# A nanobody against an RHS repeat protein

The target is an RHS repeat protein from *Serratia rubidaea*.

Target sequence: MIDENGAQWRMAYDVRGNLLSQRDPTGVTRRYRYDATGLPEEYLGADGERQTLEYDRYGFPRRVTSNQSGTLQLRFDVRGNLRLKTDALGQQTRYEYDAKDRLTAQLSATGAQVAIDYDREDQPL

Starting nanobody, numbered sequentially like the target: QVKLQESGGGLVQPGGSLRLSCASSVPISNINKMGWYRQAPGKQRELVAGILLGGNTFYADSVKGRFTISRDDAKNTVFLQMNSLTTEDTAVYYCNAKSWWLSEEYEYWGQGTQVTVSS

Structure prediction before any mutation:
Amino acid sequence: MIDENGAQWRMAYDVRGNLLSQRDPTGVTRRYRYDATGLPEEYLGADGERQTLEYDRYGFPRRVTSNQSGTLQLRFDVRGNLRLKTDALGQQTRYEYDAKDRLTAQLSATGAQVAIDYDREDQPL
Amino acid sequence: QVKLQESGGGLVQPGGSLRLSCASSVPISNINKMGWYRQAPGKQRELVAGILLGGNTFYADSVKGRFTISRDDAKNTVFLQMNSLTTEDTAVYYCNAKSWWLSEEYEYWGQGTQVTVSS
């Protein structure tokens, strides 16, 4: 495949249409493996990077483990909104949403808080 | 790159029904959450209905009991059945998809389809 800049890409897909591998114009290859439901469960990057993924019962990632950056843990609510992220150091970030599923607050483990307010036309103040 | 294409909008009388479709360019089994939002002129975009890959569904209070979201993985399509329509349902309806790919969240929107409920 050749993109809009003339660079050559090469992709392979399984019979369900899932991307199995991608080779960029520099020759770097990335590979993907999927569970029975079609969710990615393993990623192999160019520089020996390996990620494995586990999902909650709603199909959202609950844990991503990287051999290079450690384990990321995620918790989603019943509407699929991210509520808690725990990084590889155990530091947690919490997220709050309004009834329209818009992010309204982000609170880090250090106490830093980002609050977002929206006007009637969904414009941040 | 995920492309979403809505269809099924139009003009309908109060009490009528419409069925919206959202076709995906990729398998919807790769998409963690799909849903419908709507925006009327001068109003905020609001959630209408959502469906998770695991099958769980949820609805805005204003449409509960009247609207039903569903998915057909073989057709890569999500549907919104809208019954007992009122003029308050007049809006542009947008299909939305959220996908967590590896450790990153991606969000996609369709172009929208107009629904007009007029007596």
């Amino acid at each position: 495949m050749i993109d809009e800049n003339g660079a050559q890409w090469r992709m392979a897909y399984d019979v369900r249409g899932n991307l199995l591998s991608q080779r960029d114009p520099t020759g770097v290859t990335r590979r993907y493996r999927y569970d029975a439901t079609g969710l990615p469960e393993e990623y192999l990057g160019a520089d020996g990077e390996r990620q494995t993924l586990e999902y909650d019962r709603y199909g959202f990632p609950r844990r991503v483990t990287s051999n290079q950056s450690g384990t990321l843990q995620l918790r989603f609510d019943v509407r699929g909104n991210l509520r808690l992220k725990t990084d590889a150091l155990g530091q947690q970030t919490r997220y709050e949403y309004d009834a329209k599923d818009r992010l309204t607050a982000q609170l880090s483990a250090t106490g830093a808080q980002v609050a977002i307010d929206y006007d009637r036309e969904d414009q941040p103040l | 790159q995920v492309k979403l294409q809505e269809s099924g909008g139009g003009l309908v009388q109060p009490g009528g029904s419409l069925r919206l479709s959202c076709a995906s360019s990729v398998p919807i089994s790769n998409i963690n959450k799909m849903g419908w939002y709507r925006q009327a002129p001068g109003k905020q975009r609001e959630l209408v209905a959502g469906i998770l890959l695991g099958g769980n569904t949820f609805y805005a209070d204003s449409v509960k009991g009247r609207f039903t979201i569903s998915r057909d993985d073989a057709k890569n399509t999500v549907f919104l059945q809208m019954n007992s329509l009122t003029t308050e349902d007049t809006a542009v309806y947008y299909c939305n998809a959220k996908s967590w790919w590896l450790s990153e969240e991606y969000e996609y929107w369709g172009q929208g389809t107009q629904v007009t409920v007029s007596s």

Nothing here is measured in a laboratory: structures and outcomes alike are computed predictions.

## CDR1 and CDR2 around target Phe60

The first variant is N32D/Y59F, and the modeled complex suggests much looser binding than for the starting design, which remains the current lead. There, binder Asn32 hydrogen-bonds to the backbone of target Gly59 and rests against Phe60, while binder Tyr59 only grazes target Arg79. The variant cannot be placed reliably. Aspartate adds a charge and lacks asparagine's hydrogen-bond donor, a plausible cause, although the two edits are not separated.

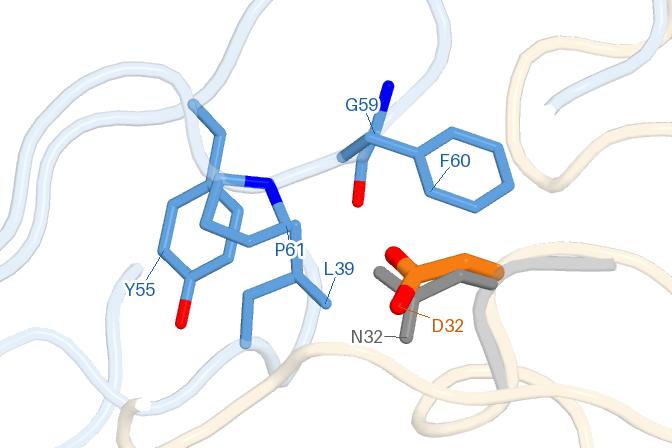
N32D laid onto the starting pose near target Gly59 and Phe60, with the old side chain gray, the new one orange and target residues blue. These views use one predicted model apiece and draw its polar contacts as dashes; some don't hold up in repeat predictions, and the text doesn't count them.

Swapped into the current lead, L52M/L53F is predicted to impair binding. Binder Met52 keeps leucine's contacts with target Tyr58, Phe60 and Arg79 and adds Gly80. Binder Phe53 keeps target Leu39 and Gly59 and adds Thr37. However, binder Gly54 loses its backbone hydrogen bond with target Tyr58, and binder Leu102 leaves target Leu53. The new side chains may reach farther at the expense of the fit elsewhere.

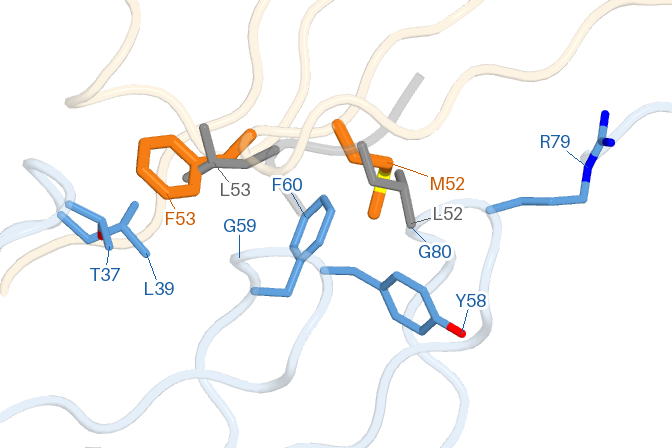
L52M/L53F among target Thr37, Leu39, Tyr58, Phe60 and Arg79.

With N32L/F58Q, predicted target engagement is greatly reduced. Leucine cannot make the side-chain hydrogen bond from binder Asn32 to target Gly59, and glutamine removes the ring that binder Phe58 lays against target Arg79. No dependable pose emerges, so either loss could be responsible.

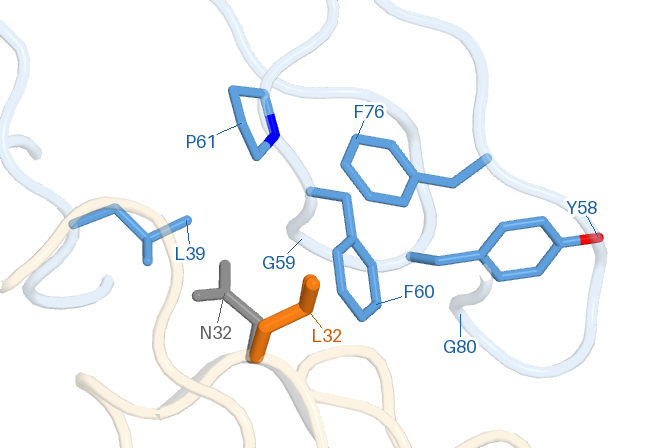
N32L laid onto the starting pose, beside target Gly59, Phe60 and Pro61.

## CDR3 and the contact with target Asn18

According to the prediction, N30K/S103G makes the binder better at holding the target, and it becomes the current lead. Binder Lys30 preserves the hydrogen bond to target Asn18 but not the one to the Gly38 backbone. Binder Ser103 brushes target Leu72, whereas glycine brushes target Leu53 and Val64. The backbone bond from binder Gly54 to target Tyr58 disappears, as does binder Trp100's contact with target Leu82. These contacts do not explain the gain.

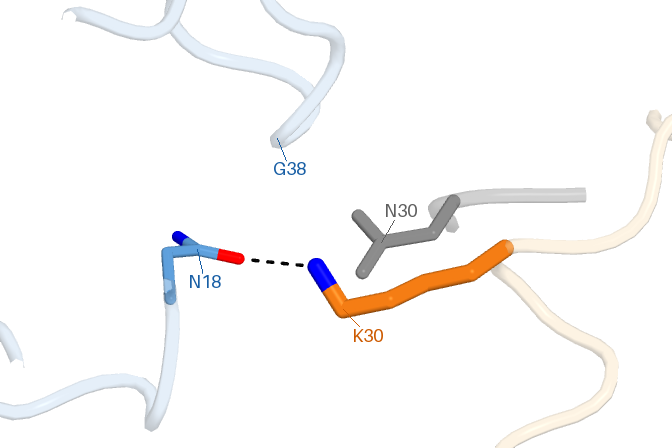
N30K with target Asn18 and Gly38.

For W100Y/G103F, the modeled complex suggests looser binding than for the current lead. Binder Tyr100 meets target Phe60, Pro61 and Phe76, as tryptophan does, and binder Phe103 now presses on target Pro61 and Val64. Binder Lys33 loses its salt bridge with target Asp101. The smaller ring at 100 may cover this nonpolar patch less fully, or the bulk at 103 may shift the loop.

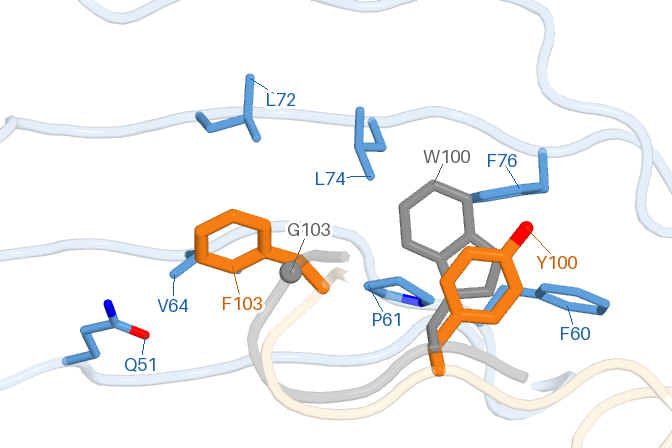
W100Y/G103F with target Phe60, Pro61, Val64 and Phe76.

Introducing S99R/G103A leaves predicted binding about the same, and the lead stands. Neither serine nor arginine at binder position 99 contacts the target consistently. Binder Ala103 turns glycine's glancing contact into packing against target Val64, so a methyl group appears to fit here without a clear benefit.

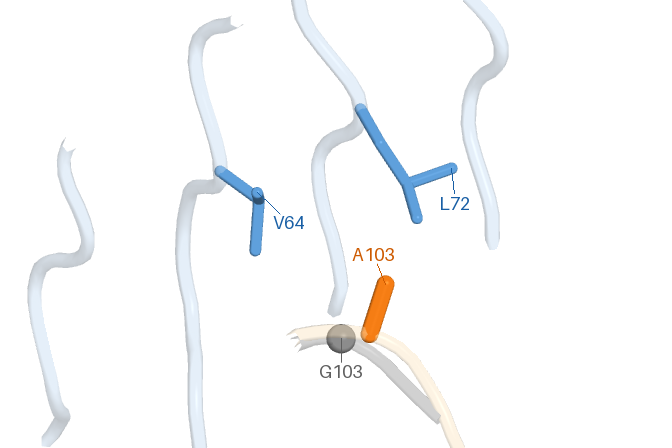
G103A beside target Val64 and Leu72.

The computed effect of W101F/G103F is reduced target engagement. Binder Trp101 spans target Tyr32, Tyr34 and Pro40, but the smaller phenylalanine misses Tyr34. Binder Phe103 gains packing against target Gln51, Val64 and Leu72. Lost aromatic coverage is one reasonable explanation, but G103F is shared with an earlier setback and is also suspect.

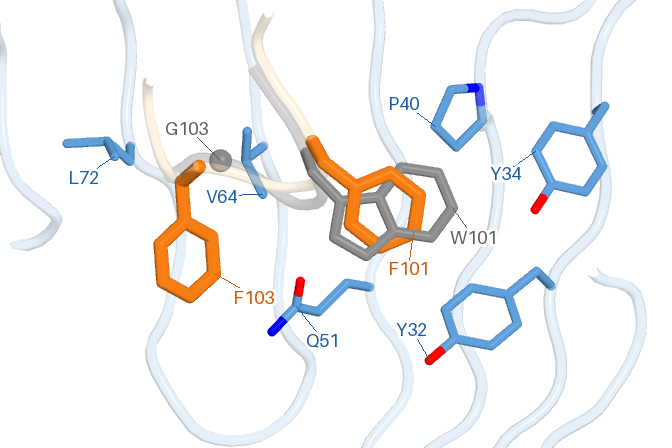
W101F/G103F with target Tyr32, Tyr34, Pro40, Gln51, Val64 and Leu72.

## The loops facing target Tyr58, Phe60 and Val64

G54A/E105P is predicted to make the binder better at holding the target, and both edits pass into the current lead. Binder Gly54 has no persistent contact in the preceding lead, whereas alanine sets a methyl group against target Tyr58. Binder position 105 has no lasting contact as either glutamate or proline. The gain could come from the new packing, from proline stiffening CDR3, or from both.

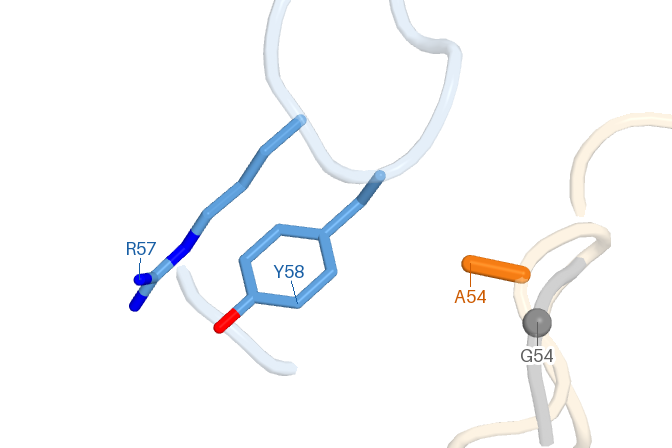
G54A beside target Arg57 and Tyr58.

Modeling suggests that L52M/G103L greatly loosens binding compared with this new lead. Binder Met52 again extends to target Gly80, binder Leu103 lies against target Val64, and binder Leu53 gains contact with target Leu39. Binder Lys33, however, loses its hydrogen bond to target Asn81. Both Met52 and a large residue at 103 appear in earlier setbacks, so either may disturb the fit.

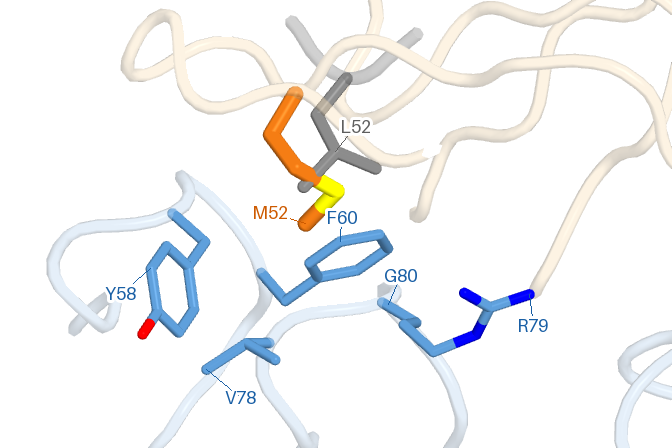
L52M among target Tyr58, Phe60, Arg79 and Gly80.

Placed in the current lead, W100Q/G103I severely impairs predicted binding. The lead's Trp100 covers target Phe60, Pro61, Leu74 and Phe76, a hydrophobic surface that polar glutamine should suit poorly. Isoleucine also puts a branched side chain where binder Gly103 only skims the target. The variant has no reliable pose, so both explanations are inferences.

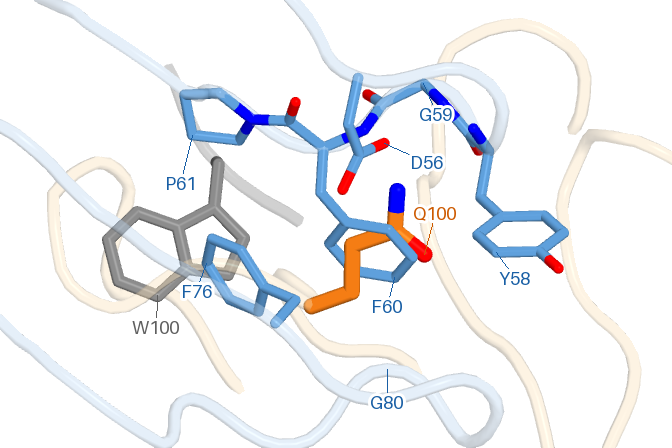
W100Q laid onto the lead's pose, near target Phe60, Pro61 and Phe76.

With N32L/F58Y, computed engagement falls far below that of the current lead. The binder's placement is again uncertain. Unlike the earlier glutamine, tyrosine at binder position 58 retains a ring that could lie against target Arg79, yet the outcome is similar. This points toward the shared N32L edit and its loss of the hydrogen bond to target Gly59, without isolating it.

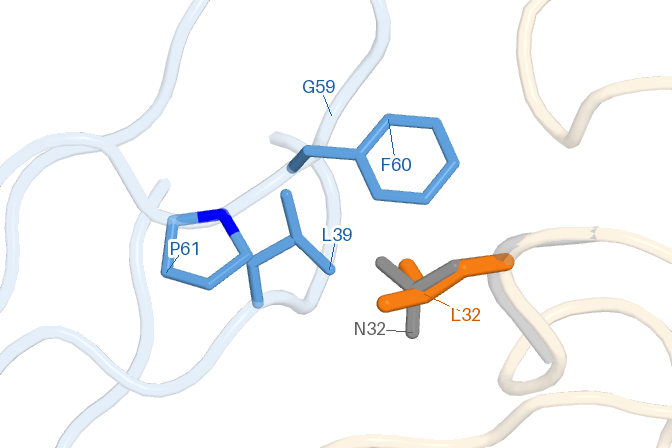
N32L laid onto the lead's pose, with target Leu39, Gly59, Phe60 and Pro61.

According to the prediction, A54Q/G103F makes the binder much worse at holding the target. Binder Gln54 still touches target Tyr58, and binder Phe103 meets target Gln51, Val64 and Leu72. Binder Leu53 also gains target Leu39, and binder Asn56 gains a hydrogen bond to the backbone of target Val78. These additions do not account for the decline, although it fits the pattern of large residues at 103.

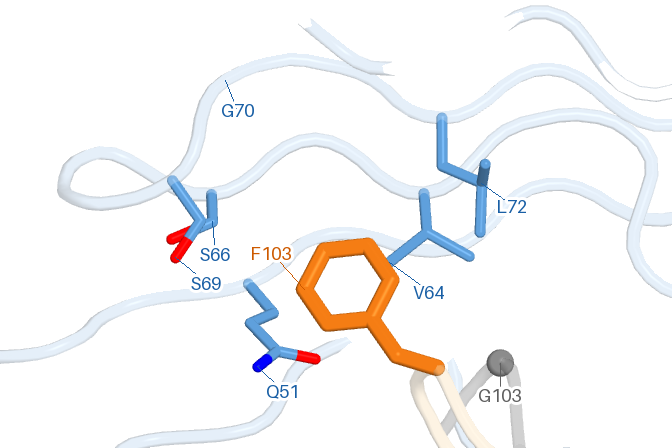
G103F with target Gln51, Val64 and Leu72.

## CDR1 and CDR2 from target Asn18 to Tyr58

K30N/A54G restores two starting residues, and the modeled complex suggests looser binding. Binder Asn30 bonds to target Asn18 and the Gly38 backbone, just as lysine does in the current lead. Binder Gly54 trades packing on target Tyr58 for a backbone hydrogen bond. Binder Pro27 and Leu53 gain contacts with target Gly17 and Leu39, respectively, while binder Lys33 loses its bond to target Asn81. At least one of Lys30 and Ala54 therefore seems useful, and the lead keeps both.

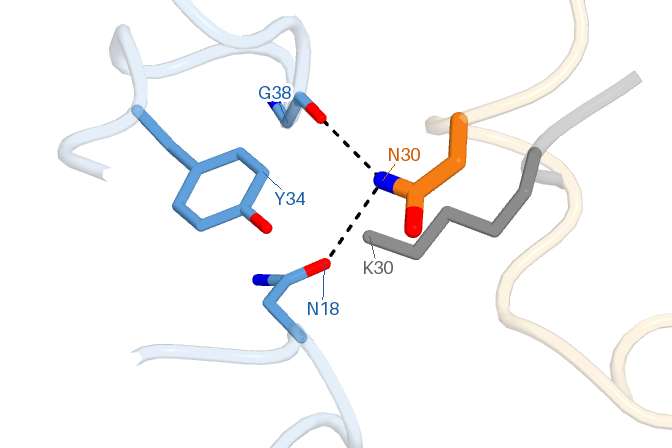
K30N near target Asn18, Tyr34 and Gly38.

Swapped into the current lead, A54I/N56H does not appreciably alter predicted binding and is not carried forward. Binder Ile54 and His56 both rest on target Tyr58, as alanine and asparagine do. This part of CDR2 appears to accept some variety in size and polarity.

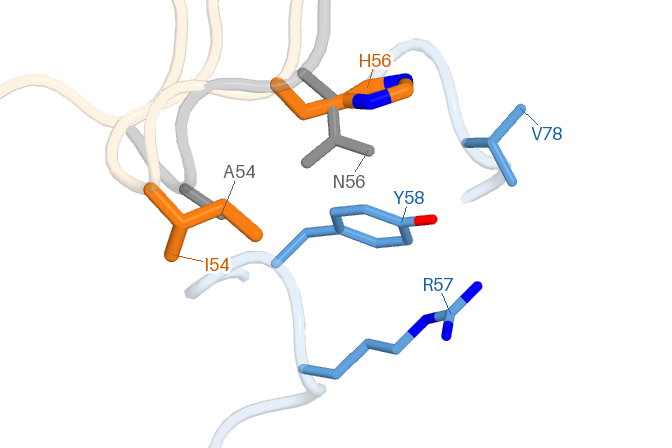
A54I/N56H with target Arg57, Tyr58 and Val78.

The predicted effect of N32E/A54T is sharply reduced engagement. Binder Glu32 still touches target Phe60 but loses the hydrogen bond to the Gly59 backbone. Binder Thr54 keeps contact with target Tyr58, while binder Asn56 loses it, and binder Gln44 gains a bond to the backbone of target Asp122. Glutamate is longer than asparagine and lacks its donor group, making position 32 the likelier cause.

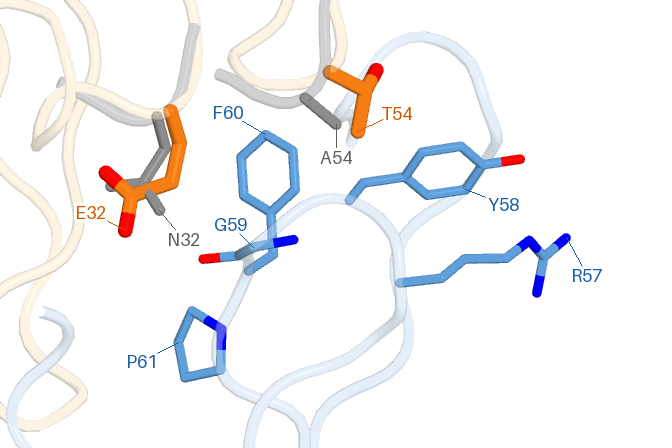
N32E/A54T beside target Tyr58, Gly59 and Phe60.

A54T/K98I is predicted to make the binder better at holding the target, and it becomes the current lead. Binder Thr54 lies against target Tyr58 as alanine does, and binder position 98 makes no consistent contact before or after. Binder Lys30 moves a hydrogen bond from the backbone of target Gly38 to that of Gly17, binder Leu53 gains target Leu39, and binder Lys33 loses its salt bridge with target Asp101. Ile98 may act indirectly through the shape of CDR3, but neither edit can be credited alone. Since Thr54 is acceptable here, suspicion of N32E in the previous variant grows.

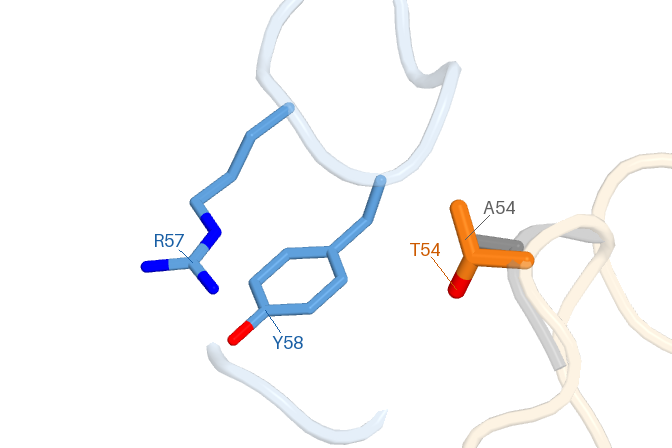
A54T with target Arg57 and Tyr58.

## The leucines of CDR2 and CDR3

For L52M/L102I, modeling suggests much looser binding than for the current lead. The lead's Leu52 sits against target Tyr58 and Phe60, and its Leu102 against target Tyr43 and Leu53. The variant yields no trustworthy pose. Both edits preserve hydrophobic character, so side-chain shape probably matters at one or both sites.

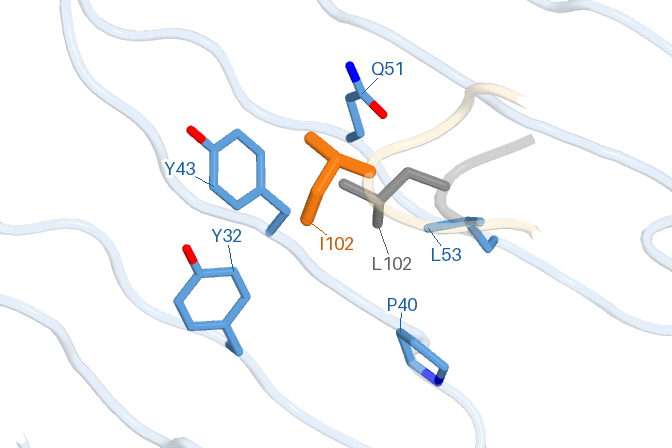
L102I near target Tyr43, Gln51 and Leu53.

## The interface as a whole

The best design is the lead established by A54T/K98I. It differs from the start by N30K/G54T/K98I/S103G/E105P, is predicted to bind far better, and has a confidently modeled interface.

Final sequence: QVKLQESGGGLVQPGGSLRLSCASSVPISKINKMGWYRQAPGKQRELVAGILLTGNTFYADSVKGRFTISRDDAKNTVFLQMNSLTTEDTAVYYCNAISWWLGEPYEYWGQGTQVTVSS

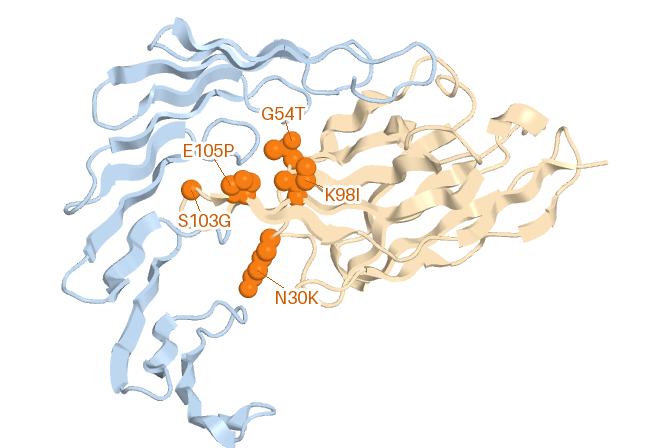
The whole final complex, with the target pale blue, the binder pale orange and side chains that differ from the start as orange spheres.

The predictions favor a binder that covers the target's aromatic and nonpolar surface with closely fitting side chains. In CDR3, that means Trp100 against target Phe60, Pro61, Leu74 and Phe76, binder Trp101 against target Tyr32, Tyr34 and Pro40, and binder Leu102 against target Tyr43 and Leu53. In CDR2, Leu52 covers target Tyr58 and Phe60, while binder Leu53 and Phe58 meet target Leu39 and Arg79, respectively. Binder position 54 can pack against target Tyr58 as alanine, threonine or isoleucine.

Among polar contacts, the predictions most consistently favor binder Asn32, a short, neutral amide bonded to the backbone of target Gly59. The best design also bonds its Lys30 to target Asn18 and Gly17, and its Lys33 to the backbone of target Arg79. Its Ile98 and Pro105 accompany predicted gains without steady contacts of their own.

Because every variant pairs two edits, advice on single positions remains an inference. The predictions favor keeping binder position 103 as small as glycine or alanine. They disfavor phenylalanine, leucine or isoleucine there, acidic residues or leucine at 32, methionine at 52, and smaller replacements for Trp100 or Trp101, even when a variant adds contacts.